Our target was HspQ, a small heat shock protein from bacteria, and the binder was a nanobody, a single antibody domain that reaches its target mainly through three loops, CDR1, CDR2 and CDR3. The sequence may be one domain of the full protein.

The target chain, numbered from one along its length: MKTAKFAIGQVVRHRLFSFRGIIFDVDPQFANTEEWYQSIPAEVRPNKDQPFYHLLAENSETEYIAYVSEQNLLEDDSDEPVRHPQIRDLFDRRPDGHYEPKRQSRH

The site was mixed in character. Strands supplied a greasy, aromatic surface, with Phe24, Ile65 and Tyr67, and beside it an acidic pair, Asp25 and Asp27. A helix added Trp36, another added Asp89 and Leu90, and loops carrying Asn32, Thr33, Pro85 and Gln86 lay around them.

The starting nanobody, also numbered sequentially: QVQLQESGGGLVQAGGSLRLTCALSERPPRGTVVGWFRQPPGKEREFVASLLWSVGSAHYTDSVKGRFTISRDNAENTLYLQMNSLKTEDTAVYYCAATPSGRPFTPASADYWGQGTQVTVSS

Every structure here was modelled, and every verdict on binding came from scoring those models; nothing was measured. Each variant was built on the incumbent, the best design up to that point.

We began with V55Y/S57A/A58S/R103K, three substitutions in CDR2 and one in CDR3. In the starting design, the binder's Val55 packed against Phe24 and Leu90 of the target. Ser57 made a backbone hydrogen bond to Gln86 and packed on Asp89 and Leu90, while Ala58 and Arg103 made only light contact. The predicted change in binding for V55Y/S57A/A58S/R103K was an increase. Tyr55 now lay against Phe24 and Asp25 and hydrogen-bonded to Asp25, and the backbone at Ser58 bonded to Asp89. Tyrosine offers both a ring and a hydroxyl, which probably suited a greasy residue beside an acid, though the four changes weren't separated. All four were carried forward.

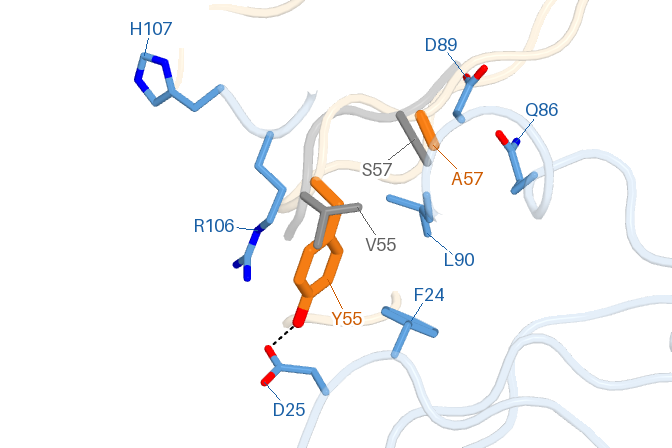
Close-up of V55Y and S57A, old side chains in gray, new ones in orange and target residues in blue, including Phe24, Asp25, Gln86 and Asp89. Each close-up shows one of several predicted models, with close polar atoms joined by dashes; the discussion ignores those that don't recur across predictions.

The next variant was P29L/S101T. Pro29, in CDR1, grazed the target's Asn32 and Thr33. Ser101, in CDR3, made a backbone hydrogen bond to Trp36 and packed on Ile65. When we put P29L/S101T into the binder, predicted affinity for the target rose. Leu29 touched the same two residues just as lightly. Thr101 kept the backbone bond, packed on Trp36 and Tyr67, and used its side chain to hydrogen-bond to the backbone of Ile65. Threonine keeps serine's hydroxyl and adds a methyl group, which may be why it did both jobs. Leu29 and Thr101 joined the incumbent.

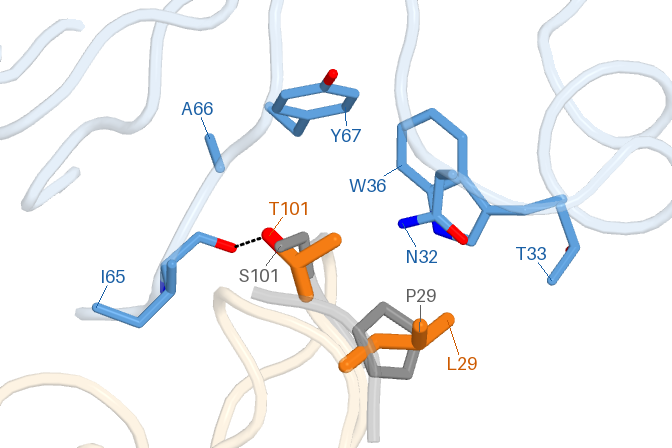
Close-up of P29L and S101T, with Asn32, Thr33, Trp36, Ile65 and Tyr67 of the target.

Then came R30H/S54T/T101M/K103F. Arg30, in CDR1, held a salt bridge with Asp25 and Asp27. Ser54 had no lasting contact, Thr101 had the bonds just described, and Lys103 brushed Tyr64 and Ile65. Binding after R30H/S54T/T101M/K103F was predicted to be much weaker. The model didn't settle on a trustworthy placement, so there were no new contacts to read. Histidine is a weaker positive charge than arginine, so a poorer match to the two acids is one plausible reason. The incumbent stood.

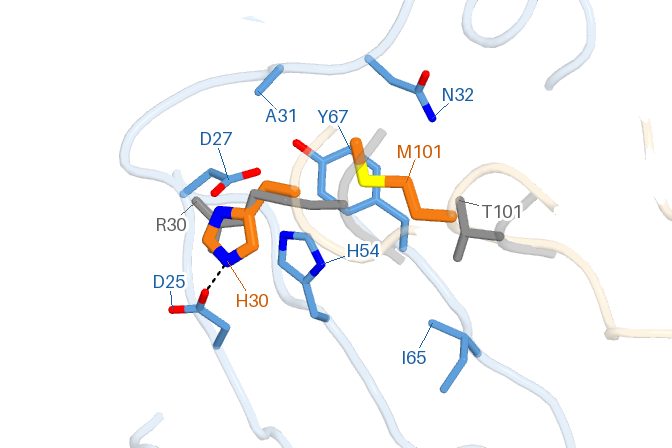
Close-up of R30H and T101M, with Asp25, Asp27, Ile65 and Tyr67 of the target.

We turned to S54M/G102N. Ser54 was still without a steady partner, and Gly102, in CDR3, paired backbone to backbone with Ile65. The log entry for S54M/G102N read: predicted to be far looser than the incumbent. Yet Asn102 kept the Ile65 pairing, packed on Trp36 and hydrogen-bonded to the backbone of Tyr67, as did Thr101. Met54 found nothing steady. The contacts, richer on paper, don't explain the fall. The incumbent was unchanged.

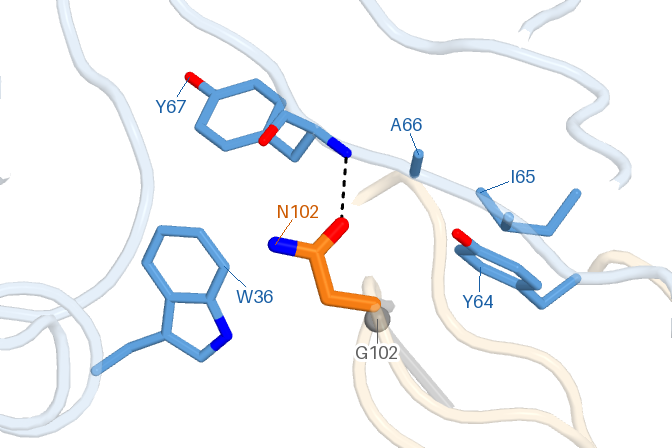
Close-up of G102N, with Trp36, Ile65 and Tyr67 of the target.

The following variant was G31N/S54M/G56L/S58D. Gly31 lightly touched His54 and Ile65 of the target, Gly56 lightly touched Asp89, Ser54 had no steady contact, and Ser58 bonded to Asp89 through its backbone. For the G31N/S54M/G56L/S58D variant, predicted affinity relative to the incumbent fell sharply. No reliable pose emerged. Asp58 would put a negative charge near the target's own Asp89, and repulsion there may have contributed. None of the four was kept.

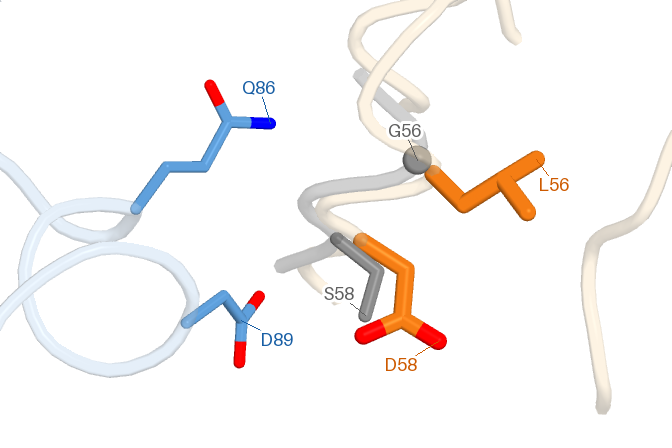
Close-up of G56L and S58D, with Gln86 and Asp89 of the target.

R30L/G31N came next, both in CDR1. Arg30 carried the salt bridge to Asp25 and Asp27; Gly31 made its slight contact with His54 and Ile65. The predicted change in binding for R30L/G31N was a large decrease. Again the interface couldn't be placed with confidence. Leucine has no charge to offer two acids, which probably hurt, although Asn31 was there too. We went back to the incumbent.

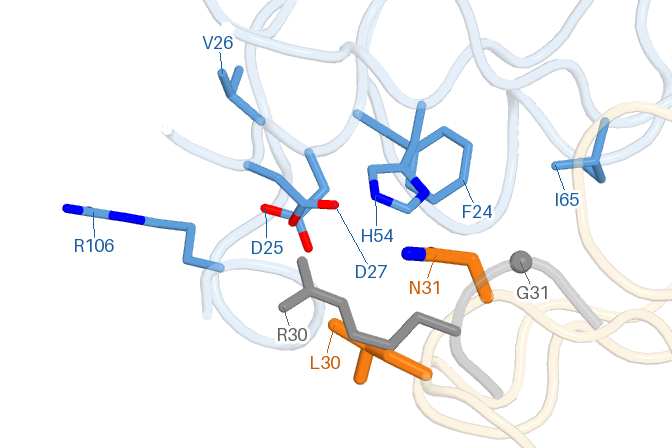
Close-up of R30L and G31N, with Asp25, Asp27, His54 and Ile65 of the target.

We then tried L29F/L51S. Leu29 was skimming Asn32 and Thr33, and Leu51, in CDR2, was skimming Gln86. When we put L29F/L51S into the binder, predicted affinity for the target fell, plainly but not drastically. Phe29 packed on Ala31, Asn32, His54 and Tyr67, and Ser51 still just touched Gln86. Thr101 gained packing on Ala66 but lost its hydrogen bond to the backbone of Ile65. The larger ring may have gained surface at the expense of that bond, but Ser51 clouds the reading. Leu29 and Leu51 stayed.

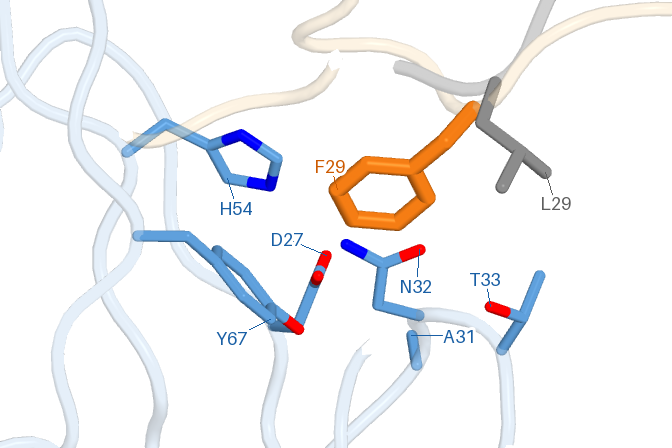
Close-up of L29F, with Asn32, His54 and Tyr67 of the target.

The variant after that was L52F/G102V. Leu52, in CDR2, sat against Phe24 and Ile65, and Gly102 made its backbone pairing with Ile65. Binding after L52F/G102V was predicted to be much weaker, with no dependable pose. Both new side chains were bulkier than the old ones, and both residues met the target at Ile65, so crowding is a fair guess. The incumbent held its place.

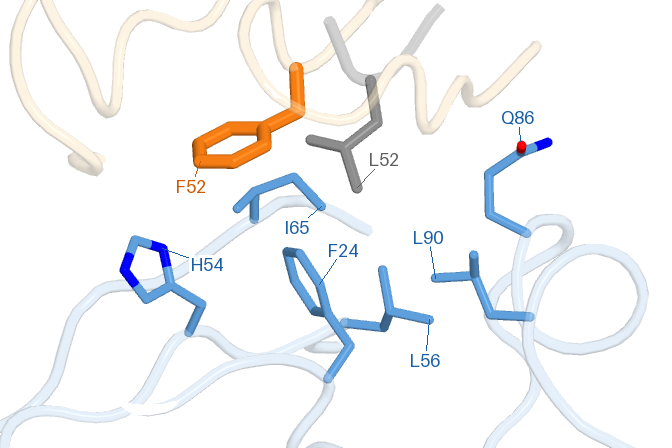
Close-up of L52F, with Phe24, Ile65 and Leu90 of the target.

In CDR2 we made A57R/S58V. Ala57 packed on Gln86, Asp89 and Leu90, with a backbone hydrogen bond to Gln86; Ser58 had its backbone bond to Asp89. The log entry for A57R/S58V read: predicted to be far looser than the incumbent. You might expect arginine to welcome Asp89, but the model gave no confident arrangement showing that. Arginine is far larger than alanine, and may simply not have fitted so close a contact. Neither substitution was carried on.

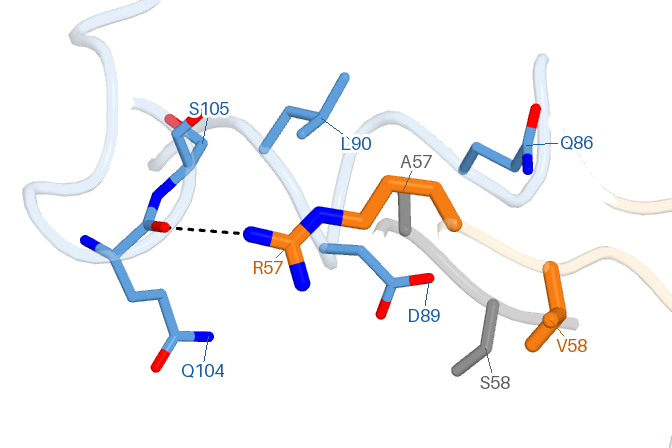
Close-up of A57R and S58V, with Gln86, Asp89 and Leu90 of the target.

R30T/V33A/T101S/G102Y spanned CDR1 and CDR3. Arg30 held the acidic pair, Val33 touched Ile65 lightly, Thr101 joined Trp36, Tyr67 and Ile65, and Gly102 paired with Ile65. For the R30T/V33A/T101S/G102Y variant, predicted affinity relative to the incumbent fell a long way, and the pose was unreliable. Threonine can't replace arginine's charge, a likely loss, but four changes at once leave the blame shared. The incumbent remained.

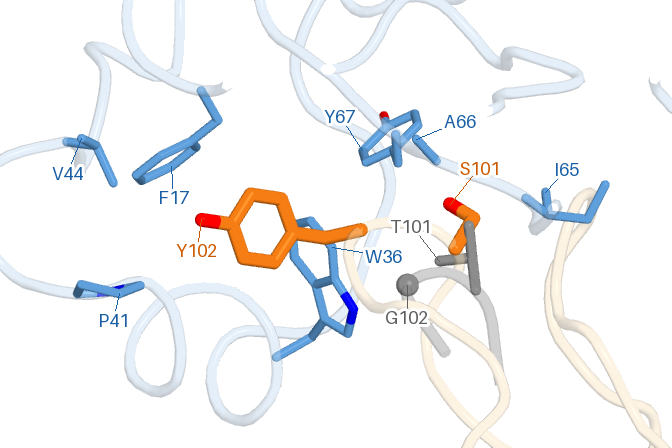
Close-up of T101S and G102Y, with Trp36, Ile65, Ala66 and Tyr67 of the target.

Next was R30Y/V33M/S54L/S58N. The old residues were Arg30 on its two acids, Val33 lightly on Ile65, Ser54 without a steady contact, and Ser58 bonded through its backbone to Asp89. The predicted change in binding for R30Y/V33M/S54L/S58N was a large decrease, again without a confident pose. Tyrosine is normally uncharged, so the salt bridge would have gone, one probable part of the story. All four substitutions were dropped.

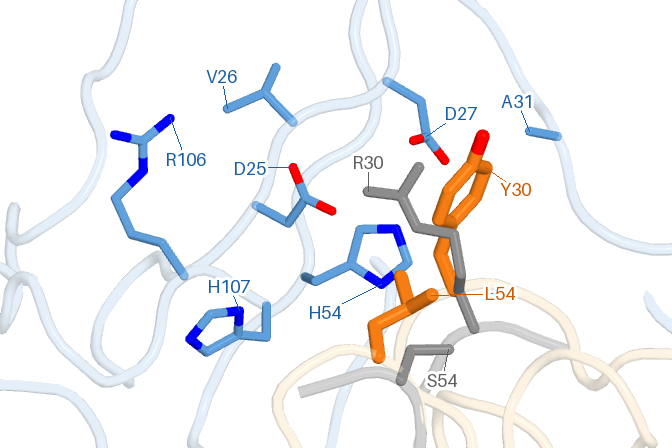
Close-up of R30Y and S54L, with Asp25, Asp27 and His107 of the target.

We moved on to L51Q/T101F/G102V/K103F. Leu51 and Lys103 made slight contacts, with Gln86 and with Tyr64 and Ile65 respectively; Thr101 and Gly102 made the firmer CDR3 bonds. When we put L51Q/T101F/G102V/K103F into the binder, predicted affinity for the target dropped steeply, and no contact could be trusted. Phenylalanine has no hydroxyl, so Phe101 couldn't have made threonine's side-chain bond to Ile65. That may be one cause among several. The incumbent was kept.

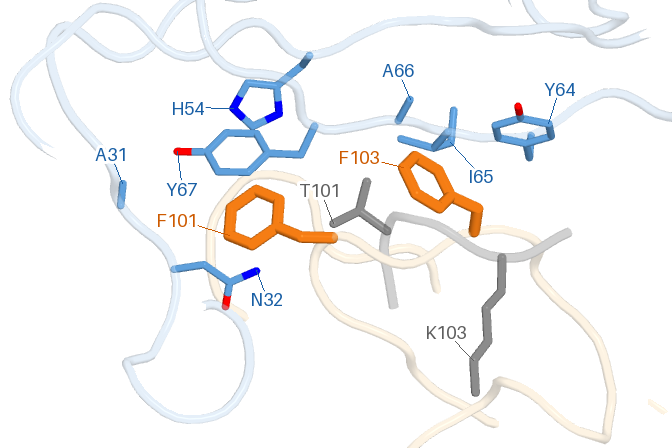
Close-up of T101F and K103F, with Tyr64, Ile65, Ala66 and Tyr67 of the target.

S58A/K103R restored the starting residues at both positions. Ser58 bonded to Asp89 through its backbone, and Lys103 brushed Tyr64 and Ile65. Binding after S58A/K103R was predicted to be much weaker. Ala58 nevertheless kept the same backbone bond, and Arg103 the same light touches. The contacts offer no explanation. Ser58 and Lys103 stayed in the incumbent.

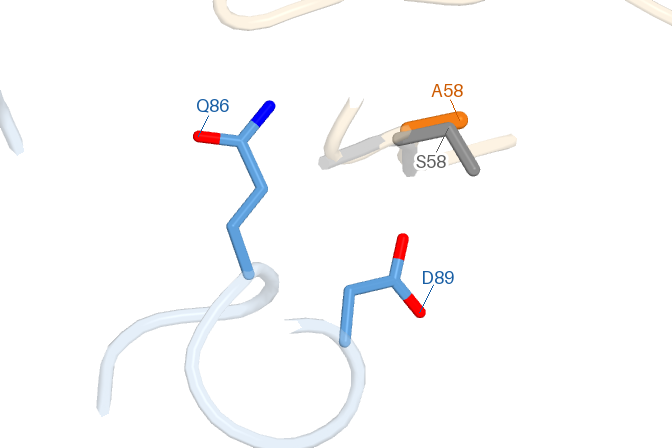
Close-up of S58A, with Gln86 and Asp89 of the target.

The next variant was R30E/V33I/Y55F/G102M. Arg30 bridged to Asp25 and Asp27, Val33 grazed Ile65, Tyr55 packed on Phe24 and Asp25 and hydrogen-bonded to Asp25, and Gly102 paired with Ile65. The log entry for R30E/V33I/Y55F/G102M read: predicted to be far looser than the incumbent. No pose was reliable. Glutamate would set a negative charge against two others, a likely source of repulsion, though not provably the only fault. The incumbent stood.

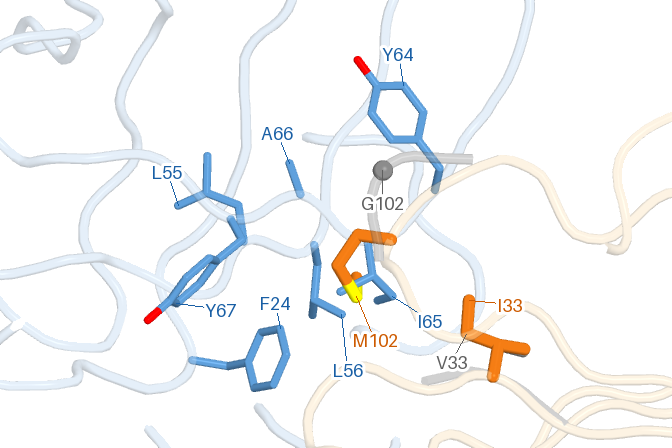
Close-up of V33I and G102M, the variant laid onto the earlier design's pose, with Phe24, Ile65 and Tyr67 of the target.

Then we made S54W/S58A. Ser54 had no steady contact, and Ser58 had its backbone bond to Asp89. For the S54W/S58A variant, predicted affinity relative to the incumbent rose. Trp54 made a slight contact with His107, and Ala58 kept the backbone bond. Tryptophan's size may have let it reach where serine didn't, but so light a touch explains little. Trp54 and Ala58 entered the incumbent.

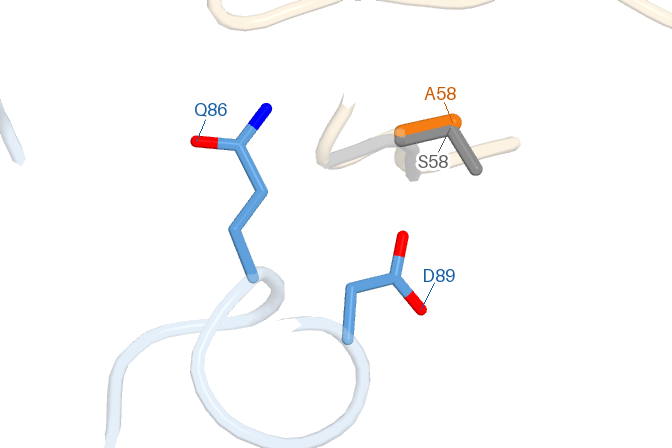
Close-up of S58A, with Gln86 and Asp89 of the target.

On that design we tried W54Y/Y55Q/T101E/P104K. Trp54 touched His107, Tyr55 served Phe24 and Asp25, Thr101 served Trp36, Tyr67 and Ile65, and Pro104, in CDR3, packed on Thr62 and Tyr64. The predicted change in binding for W54Y/Y55Q/T101E/P104K was a large decrease. Tyr54 had no steady contact, and Gln55 packed on Phe24 and Leu90 but lost Asp25. Glu101 kept the backbone bond to Trp36 and gained one to His54, yet lost its bond to Ile65's backbone. Lys104 exchanged packing for a hydrogen bond to Thr62. Giving up nonpolar and aromatic surface probably cost more than the new polar contacts returned. None was retained.

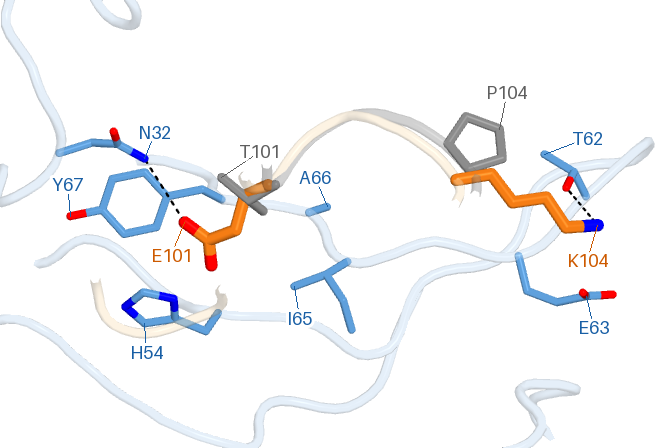
Close-up of T101E and P104K, with His54, Thr62, Ile65 and Tyr67 of the target.

With L52F/T101V, we returned to two central positions. Leu52 packed on Phe24 and Ile65; Thr101 packed on Trp36 and Tyr67 and bonded to the backbones or side chains around them, including Ile65's backbone. When we put L52F/T101V into the binder, predicted affinity for the target fell sharply, with no confident pose. Valine is close to threonine in size but has no hydroxyl, so losing the side-chain bond to Ile65 is a reasonable suspect, alongside Phe52. The incumbent was left as it was.

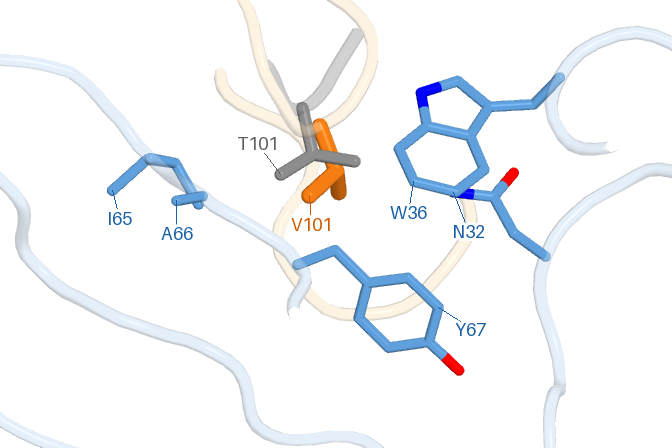
Close-up of T101V, with Trp36, Ile65 and Tyr67 of the target.

That left the design carrying Leu29, Trp54, Tyr55, Ala57, Thr101 and Lys103 as the overall best, predicted to bind far better than the starting nanobody: QVQLQESGGGLVQAGGSLRLTCALSERPLRGTVVGWFRQPPGKEREFVASLLWWYGAAHYTDSVKGRFTISRDNAENTLYLQMNSLKTEDTAVYYCAATPTGKPFTPASADYWGQGTQVTVSS

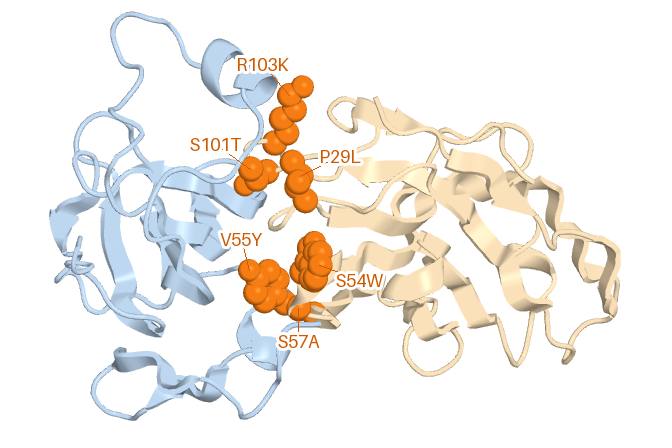
The whole final complex, target in pale blue and binder in pale orange, with the side chains that differ from the start as orange spheres.

So what did the predictions favor against HspQ? At position 30, a firm positive charge facing Asp25 and Asp27: histidine, leucine, threonine, tyrosine and glutamate all appeared in variants that fell far, though always with companions. At 55, tyrosine, which pairs a ring for Phe24 with a hydrogen bond to Asp25. At 52, leucine against Phe24 and Ile65, since phenylalanine failed in both its combinations. At 101, threonine, small enough to pack on Trp36 and Tyr67 and polar enough to bond to Ile65's backbone. At 102, glycine, because every larger residue tried there came with a large predicted loss.

Around that core, small alanine at 57 suited the contact with Gln86, Asp89 and Leu90, and proline at 104 suited Thr62 and Tyr64. His59, on Pro85, was never varied. Position 58 seemed to work mainly through its backbone; serine and alanine each appeared in improved designs, so the effect of that choice remains open. Tryptophan at 54 is favored more tentatively, as it arrived with another change and touched little. The predictions advise against removing the charge at 30, adding acid near the target's aspartates, or crowding Ile65, and they warn that extra contacts alone don't promise a better binder.